The target was an OB-fold domain-containing protein from Actinomycetes.

Target sequence: MTAATTEILPTGPAPDDGDRPFWEGLREDRLLLPQCGACGQRRALGRAMCPGCWSFRTEWSPVTPAGTVHTWVRSARAFMSELDVPVPYVTVLVQLDDVPVRLLGILLGEDPRPAIGDRVTGVIQQPVNAEWPVLRWRFAGEGER

Starting minibinder sequence: SVEFGIPSTSGLNQELEEVILPAMKMWGVEEMTFTARDTDDNALEVTARRDKNGGIAAEIRPL

Predicted starting complex, target first:
């Protein structure tokens, strides 16, 4: 595993295609996350087997991309292929309102200054030279701020 | 340089596993030094390293 910054790589489906519906959902302007087809447990990406019941039956259910900032990161270097934004940039880990899942993404805006607990809504964008869109965030009500 | 805003520096160990490790995995970073700052403006300098078992270990110094 390299620690070096990846030059420009699209973020997209993992080699095993286990998260492909999430990425295809973004192309359709939807946030899809896994839900166990056997027990209904909602979970984050990256697991093929339900941790609660060991089933491989997975449904992909829409989620409203809205929540609150759990953490933020201010970075002076590029870590991700979605960097069509200047450094330093801000990334937020968002606790979703409707599911027990946290999602990481760039916080849009000019020099944004998030506080933990701030409300944000998702914005799906495709970075320049990216194959896949990514989920990014903006302050809730940004058009009025 | 990198700075994380976290809910509490007293909860850093949980944040390392639940937030920082997933972020390091997403970024492809094996080791990083950053400041962790909580809502009361307490700050720690953290050097975090991903280990071979998929976990995280850290050296922590108050600021």
């Amino acid at each position: 595993m390299t620690a070096a910054t990846t030059e420009i790589l699209p973020t997209g489906p993992a080699p095993d295609d286990g998260d492909r519906p999430f990425w295809e959902g973004l192309r359709e302007d939807r946030l899809l996350l896994p839900q166990c087809g056997a027990c209904g447990q909602r979970r984050a990406l990256g697991r093929a087997m339900c941790p609660g019941c060991w089933s491989f039956r997975t449904e992909w259910s829409p989620v409203t991309p809205a929540g609150t900032v759990h953490t933020w990161v201010r970075s002076a270097r590029a870590f991700m292929s979605e960097l069509d934004v200047p450094v330093p940039y801000v990334t937020v880990l968002v606790q979703l309102d409707d599911v027990p899942v946290r999602l990481l993404g760039i916080l849009l805006g000019e020099d944004p200054r998030p506080a933990i607990g701030d409300r944000v809504t998702g914005v799906i964008q495709q970075p320049v030279n990216a194959e896949w869109p990514v989920l990014r965030w903006r302050f809730a009500g940004e058009g009025e701020r | 340089s990198v700075e994380f805003g976290i809910p509490s520096t007293s909860g850093l160990n949980q944040e390392l596993e639940e937030v920082i490790l997933p972020a390091m995995k997403m970024w492809g970073v094996e080791e990083m030094t950053f400041t962790a700052r909580d809502t009361d403006d307490n700050a720690l300098e953290v050097t975090a390293r991903r280990d071979k078992n998929g976990g995280i270990a850290a050296e922590i110094r108050p600021l």

All structures and changes in binding described here were computed, with none measured experimentally.

## Trial 1: Position 6

The starting design served as the first parent sequence, the best design so far against which a variant was compared. The change was I to Y at position 6, in the binder's first strand, where isoleucine only grazed target T71 and I116. The variant ranked far worse, and the parent sequence was kept. The model could not place the variant reliably on the target, perhaps because an aromatic ring fitted poorly where a branched aliphatic side chain had been.

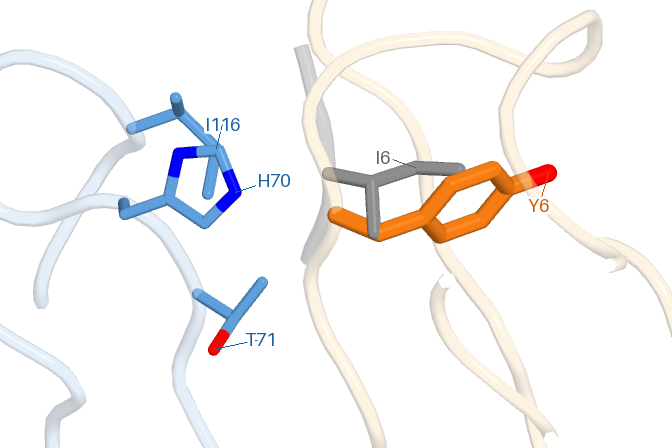
I to Y at binder position 6, with the old side chain in gray, the new one in orange, and target H70, T71 and I116 in blue. Throughout, dashed lines are the polar contacts of just the one model drawn; the discussion ignores those that don't recur across predictions.

## Trial 2: Position 27

In the binder's first helix, W27 rested against a hydrophobic patch formed by target V73, F79 and L104. With W to L at position 27, the design was predicted to bind more weakly and was set aside. Its bound arrangement was uncertain. Leucine is also hydrophobic, but probably could not span the surface covered by the broad indole ring.

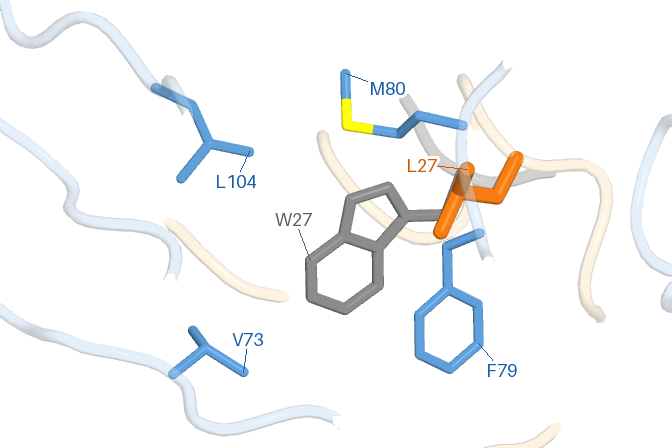
W to L at binder position 27, overlaid on the parent sequence's pose, with target V73, F79, M80 and L104.

## Trial 3: Position 23

A to E at position 23 replaced a small helix residue that lightly touched target L104. The variant ranked about level with the parent sequence and was not adopted. Binder E23 packed against target T91 and hydrogen-bonded to it, and the binder shifted, bringing its I6, P7 and E15 against target T71. Meanwhile, binder V19, M26 and W27 lost their respective contacts with target T71, L104 and V73, so gains and losses may have cancelled.

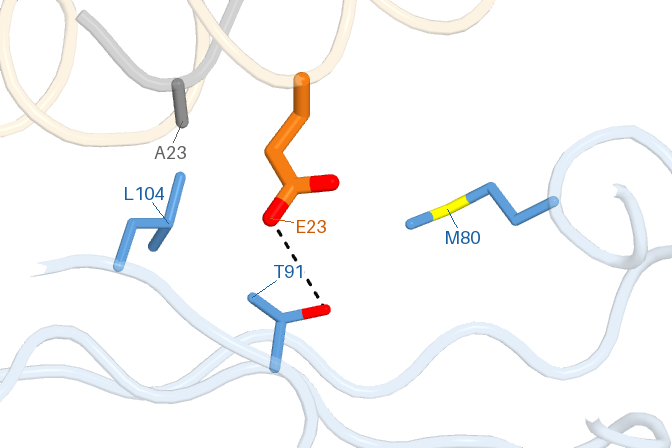
A to E at binder position 23, near target M80, T91 and L104.

## Trial 4: Positions 3 and 15

This trial combined E to K at position 3 with E to L at position 15. In the binder's strand, E3 lay against target W72 and shared a backbone hydrogen bond with target R74; in its helix, E15 hydrogen-bonded to target H70. The pair scored far below the parent sequence and was dropped. No dependable pose emerged. Lysine may have been repelled by target R74, and a leucine side chain cannot form hydrogen bonds, but these effects could not be separated.

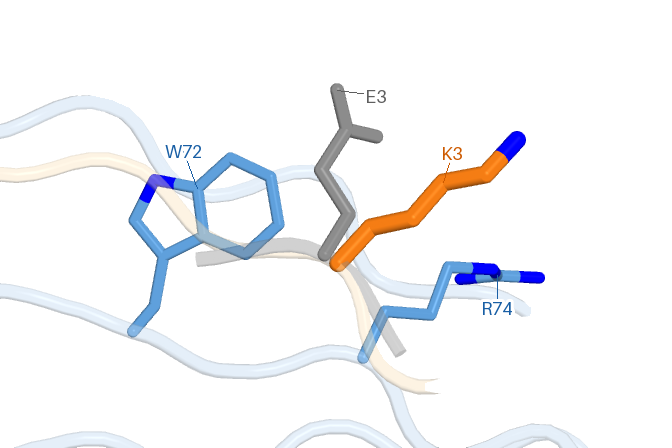
E to K at binder position 3, beside target W72 and R74.

## Trial 5: Positions 3 and 30

E to S at position 3 came with E to Y at position 30. Binder E3 lay along target W72 and R74, while binder E30, in a loop, brushed target T2 and A3. By the model, the variant was much less likely to bind, and it was discarded. Its placement was unresolved. Both trials that removed E3 had fared poorly, suggesting value in an acidic residue near target R74, although each included a second change.

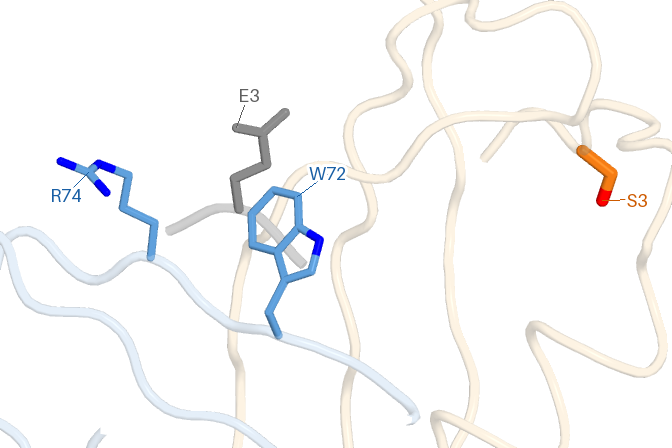
E to S at binder position 3, superimposed on the parent sequence's pose, with target W72 and R74.

## Trial 6: Position 28

G to Q at position 28 altered a loop residue with no consistent target contact. Predicted binding was essentially unchanged, and the parent sequence stayed. Glutamine found no lasting partner either, which may explain the tolerance. Elsewhere, packing was redistributed, with gains at binder I6, E15 and E18 and losses at binder V19, M26 and W27.

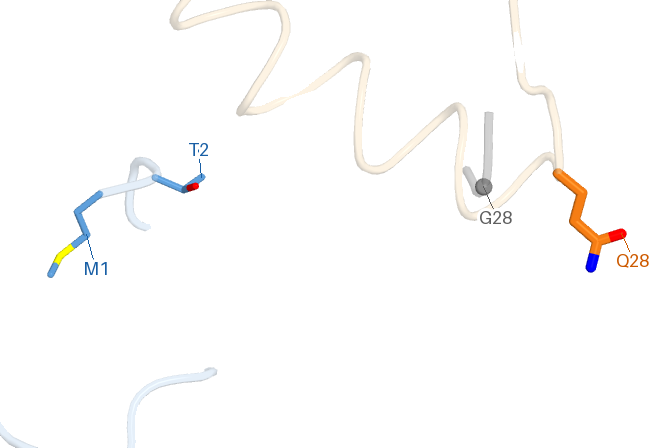
G to Q at binder position 28, with target M1 and T2.

## Trial 7: Position 27

W to I at position 27 replaced the helix tryptophan that covered target V73, F79 and L104. The design ranked worse, so tryptophan remained. As with leucine, the model found no convincing complex. The two results together suggested that this patch needed the size or flat face of the ring as well as its hydrophobicity.

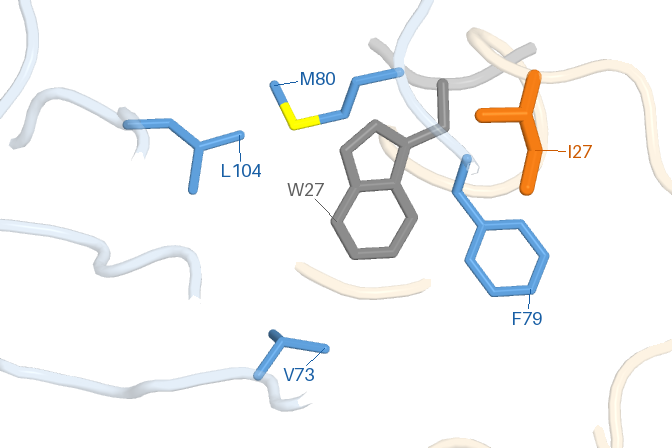
W to I at binder position 27, near target V73, F79, M80 and L104.

## Trial 8: Positions 29 and 50

V to N at position 29 was paired with R to K at position 50. Binder V29 touched target F79 from a loop, whereas R50, in the binder's third strand, had no stable target contact. The modelled interface deteriorated, and neither change was kept. Binder N29 still met target F79, and K50 stayed out of steady contact. A polar amide against a phenyl ring seemed the likelier cause, though neither change was tested alone.

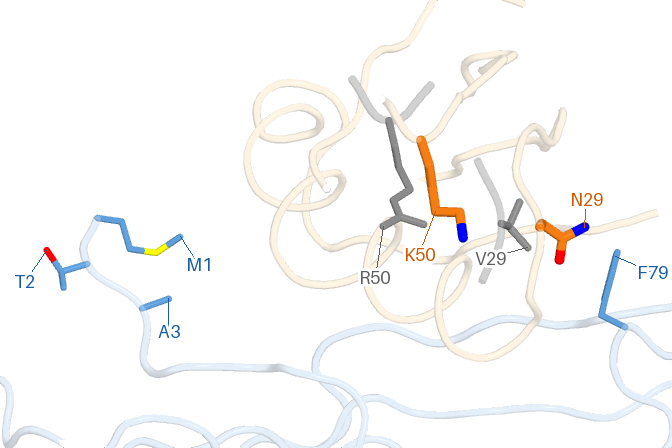
V to N at binder position 29 and R to K at position 50, with target M1, T2, A3 and F79.

## Trial 9: Position 2

V to W at position 2 enlarged a first-strand residue that leaned on target F79. This variant scored below the parent sequence and was not retained. The model was unsure where it would sit. Tryptophan may have been too bulky for a spot where binder W27 and V29 already gathered around the same target ring.

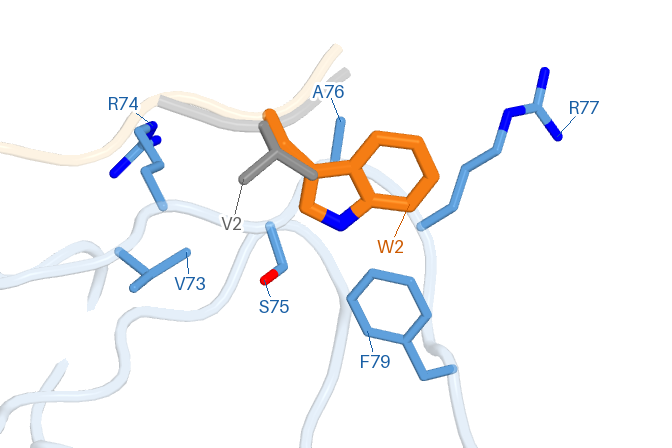
V to W at binder position 2, alongside target V73 through R77 and F79.

## Trial 10: Position 6

I to S at position 6 put a small polar group in place of the strand residue that skimmed target T71 and I116. The design was predicted to bind far more weakly and was rejected. It had no reliable pose. Since larger and smaller replacements were both costly, isoleucine may have supported the binder's own structure, through hydrophobic packing and its preference for strands.

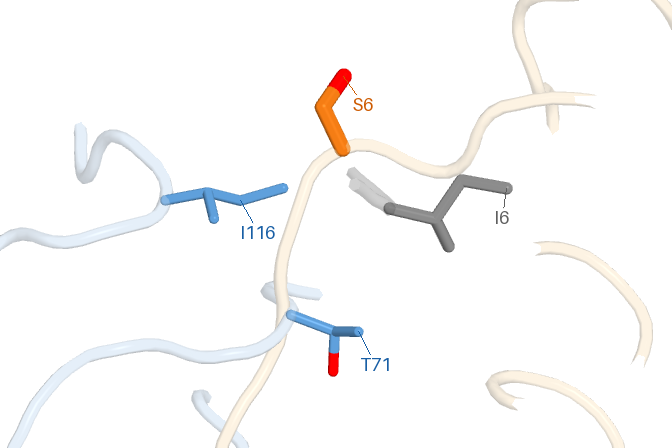
I to S at binder position 6, laid over the parent sequence's pose, with target T71 and I116.

## Trial 11: Position 5

Binder G5, in the first strand, formed a backbone hydrogen bond with target W72. After G to K at position 5, the modelled interface deteriorated sharply, and the parent sequence stood. New contacts could not be assigned with confidence. A long, charged lysine may have been hard to accommodate where the binder and target strands paired.

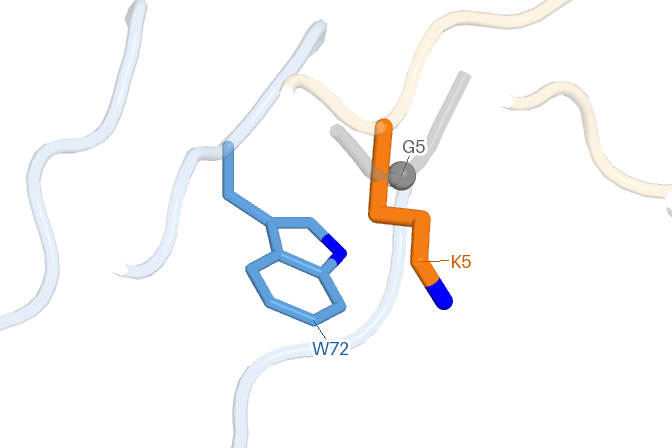
G to K at binder position 5, next to target W72.

## Trial 12: Positions 4 and 5

F to M at position 4 and G to H at position 5 changed neighbouring strand residues. Binder F4 had packed against target V73, and G5 had bonded to the backbone of target W72. The variant ranked better and became the parent sequence.

Binder M4 reached both target T71 and V73, while H5 kept the backbone bond and added packing against target W72. The pose shifted: binder E3 traded its contact with target W72 for a salt bridge to R74, binder E15 gained a hydrogen bond to target T71, and binder E18 met target L93. Binder M26 and W27 lost contact with target L104 and V73, respectively. Flexible methionine and the flat histidine ring may have let the strands fit more closely, but this trial could not divide the credit.

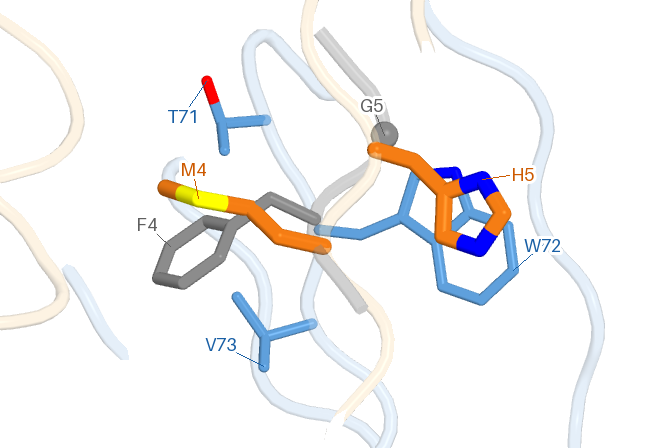
F to M at binder position 4 and G to H at position 5, with target T71, W72 and V73.

## Trial 13: Position 15

E to D at position 15 shortened a helix residue that hydrogen-bonded to target H70 and T71 and packed against the latter. The design was predicted to bind more tightly, and the change was carried forward. Aspartate made the same contacts, so these did not explain the gain. With one fewer rotatable bond, it may have held its carboxylate in place more readily.

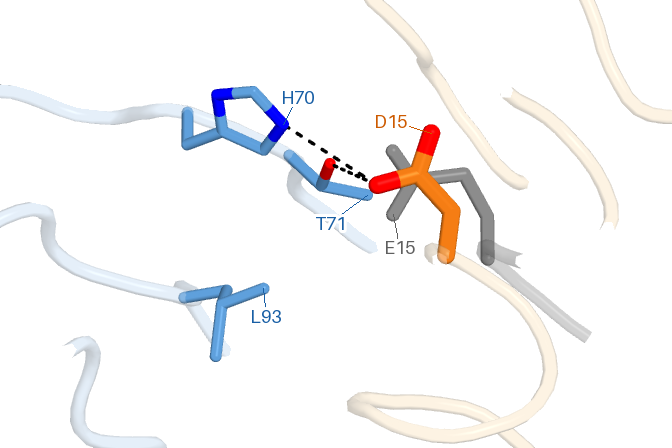
E to D at binder position 15, near target H70, T71 and L93.

## Trial 14: Position 6

I to H at position 6 replaced the strand isoleucine, still only in glancing contact with target T71 and I116. The variant scored far below the parent sequence and was dropped. No trustworthy complex was obtained. Tyrosine, serine and histidine are all more polar than isoleucine and lack its beta branching, which was consistent with a structural role for I6.

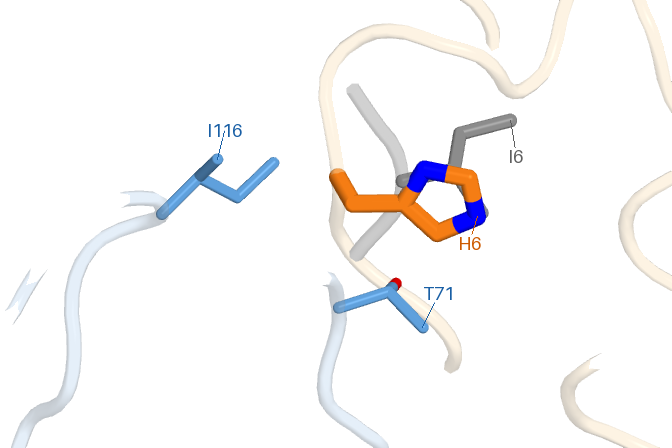
I to H at binder position 6, beside target T71 and I116.

## Trial 15: Position 4

M to F at position 4 restored the starting residue where methionine lay against target T71 and V73. The design ranked far worse, so methionine stayed. Phenylalanine only brushed target T71, W72 and V73. Although binder I6 gained packing against target T71, binder D15 lost its hydrogen bond there and V19 its packing, and binder W27 parted from target M80. This single change showed that methionine mattered in the presence of H5 and D15, probably because a rigid ring could not settle into the same space.

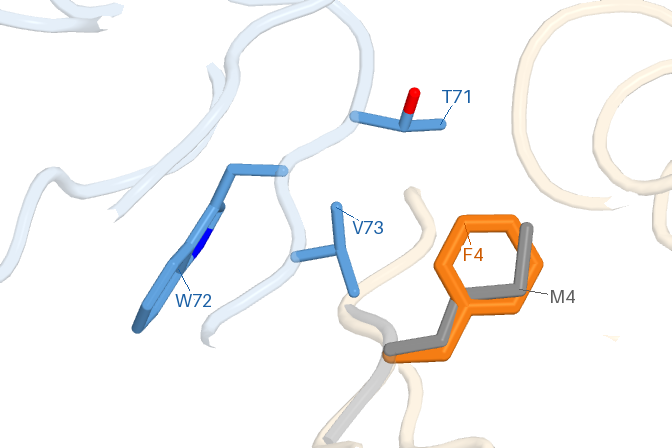
M to F at binder position 4, with target T71, W72 and V73.

## Trial 16: Positions 18 and 25

E to N at position 18 and K to E at position 25 both fell in the first helix. Binder E18 touched target L93 and formed a salt bridge with target R102; binder K25 had no regular target partner. The variant was about as likely to bind, by the model, and was not adopted. Asparagine kept the packing but lost the salt bridge, which therefore seemed dispensable here. Binder W27 also exchanged target M80 for R77, and binder V29 left target F79.

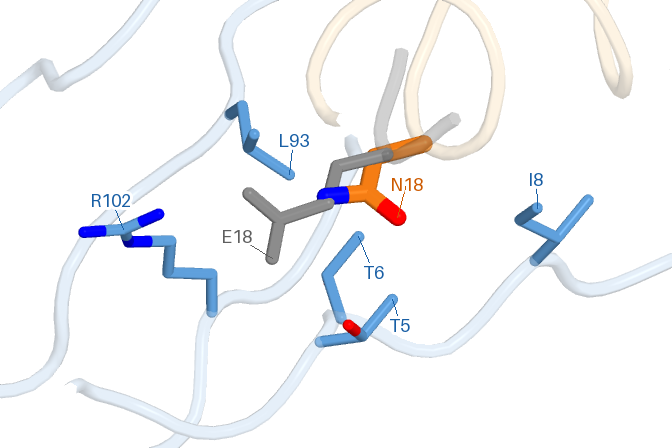
E to N at binder position 18, with target residues including L93 and R102.

## Trial 17: Position 23

A to L at position 23 enlarged a helix residue that by then made no steady contact with the target. The modelled interface improved greatly, and this variant became the parent sequence. Binder L23 packed against target V73. Leucine probably filled a hydrophobic gap that alanine was too short to reach and that charged glutamate, tried in an earlier parent sequence, suited less well.

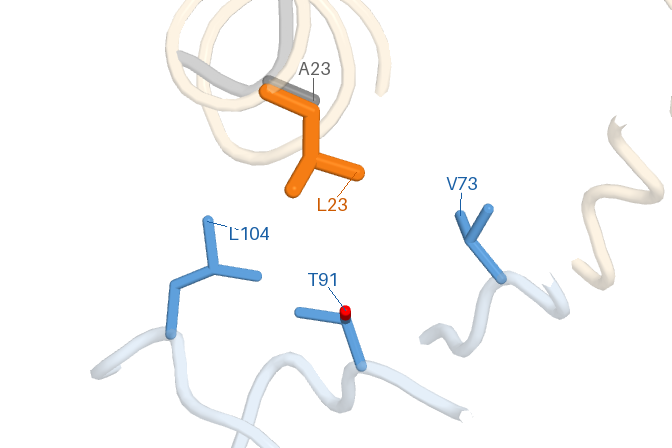
A to L at binder position 23, near target V73, T91 and L104.

## Trial 18: Positions 23 and 28

L to F at position 23 was combined with G to A at position 28. Binder L23 rested on target V73, while G28, in the binder's loop, had no persistent contact. The variant was predicted to bind much more weakly and was discarded. Binder F23 merely grazed target S75, and A28 found no partner. A poorly fitting ring was the likelier cause, since position 28 had tolerated glutamine, but an effect of alanine could not be excluded.

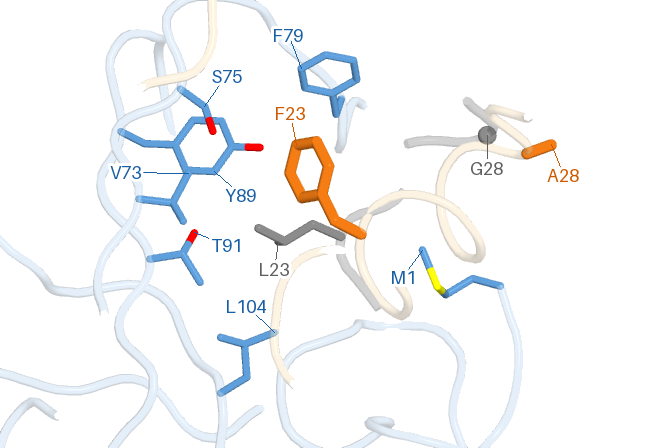
L to F at binder position 23 and G to A at position 28, with target residues including V73, S75, F79 and L104.

## Trial 19: Position 2

V to I at position 2 added one carbon to the strand residue touching target F79. The variant ranked about the same, leaving the parent sequence in place. Binder I2 kept that contact and also reached target V73 and S75. The site appeared to accept either beta-branched residue, and the extra contacts brought no clear predicted benefit.

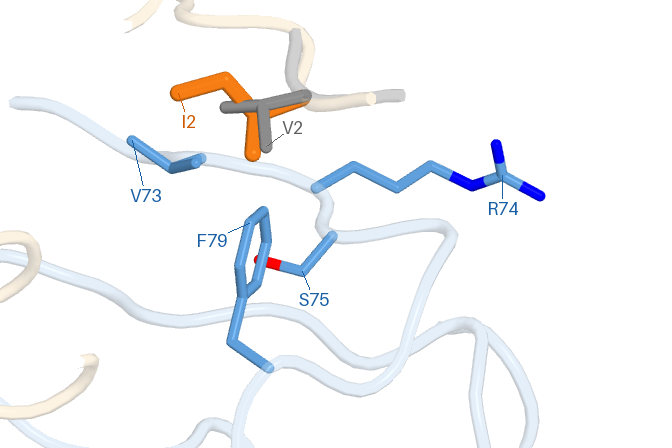
V to I at binder position 2, beside target V73, R74, S75 and F79.

## The resulting design

The best design was that of trial 17, which ranked far better than the start. It carried F to M at position 4, G to H at position 5, E to D at position 15 and A to L at position 23, and its interface was predicted with confidence.

Final sequence: SVEMHIPSTSGLNQDLEEVILPLMKMWGVEEMTFTARDTDDNALEVTARRDKNGGIAAEIRPL

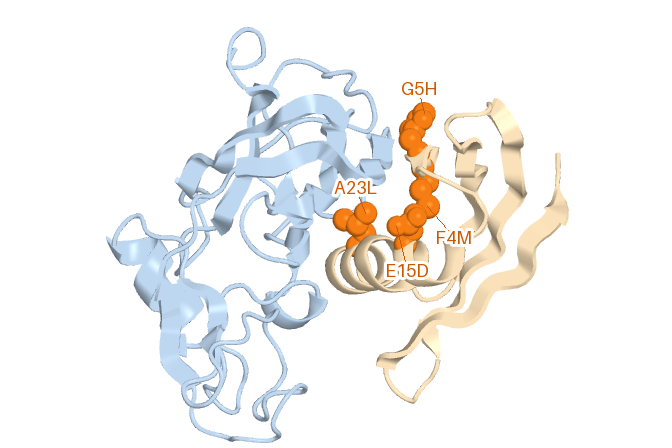
The whole final complex, with the target in pale blue, the binder in pale orange, and side chains that differ from the start as orange spheres.

## What the predictions favored

The predictions favored a binder whose positions 1, 3 and 5 paired through their backbone with target A76, R74 and W72. Along this stretch, they preferred valine or isoleucine at position 2 against target F79, flexible methionine at 4 against target T71 and V73, and isoleucine at 6 despite its slight contact. Glutamate at 3 beside target R74 and histidine at 5 against target W72 also fitted, though neither contribution was isolated.

On the binder's helix, the model favored a short acidic side chain at 15 near target T71, leucine at 23 against target V73, and tryptophan at 27, which in the final design met target F79 and M80 and hydrogen-bonded to Y89. Binder V19 added hydrophobic cover over target L93 and L104, as did V29 over target F79.

The changes to avoid, by these predictions, were bulky rings at binder positions 2, 4 and probably 23, lysine at 5, polar or aromatic replacements at 6, and smaller aliphatic residues at 27. Paired changes also argued, less firmly, against removing the acids at 3 and 15 or making position 29 polar.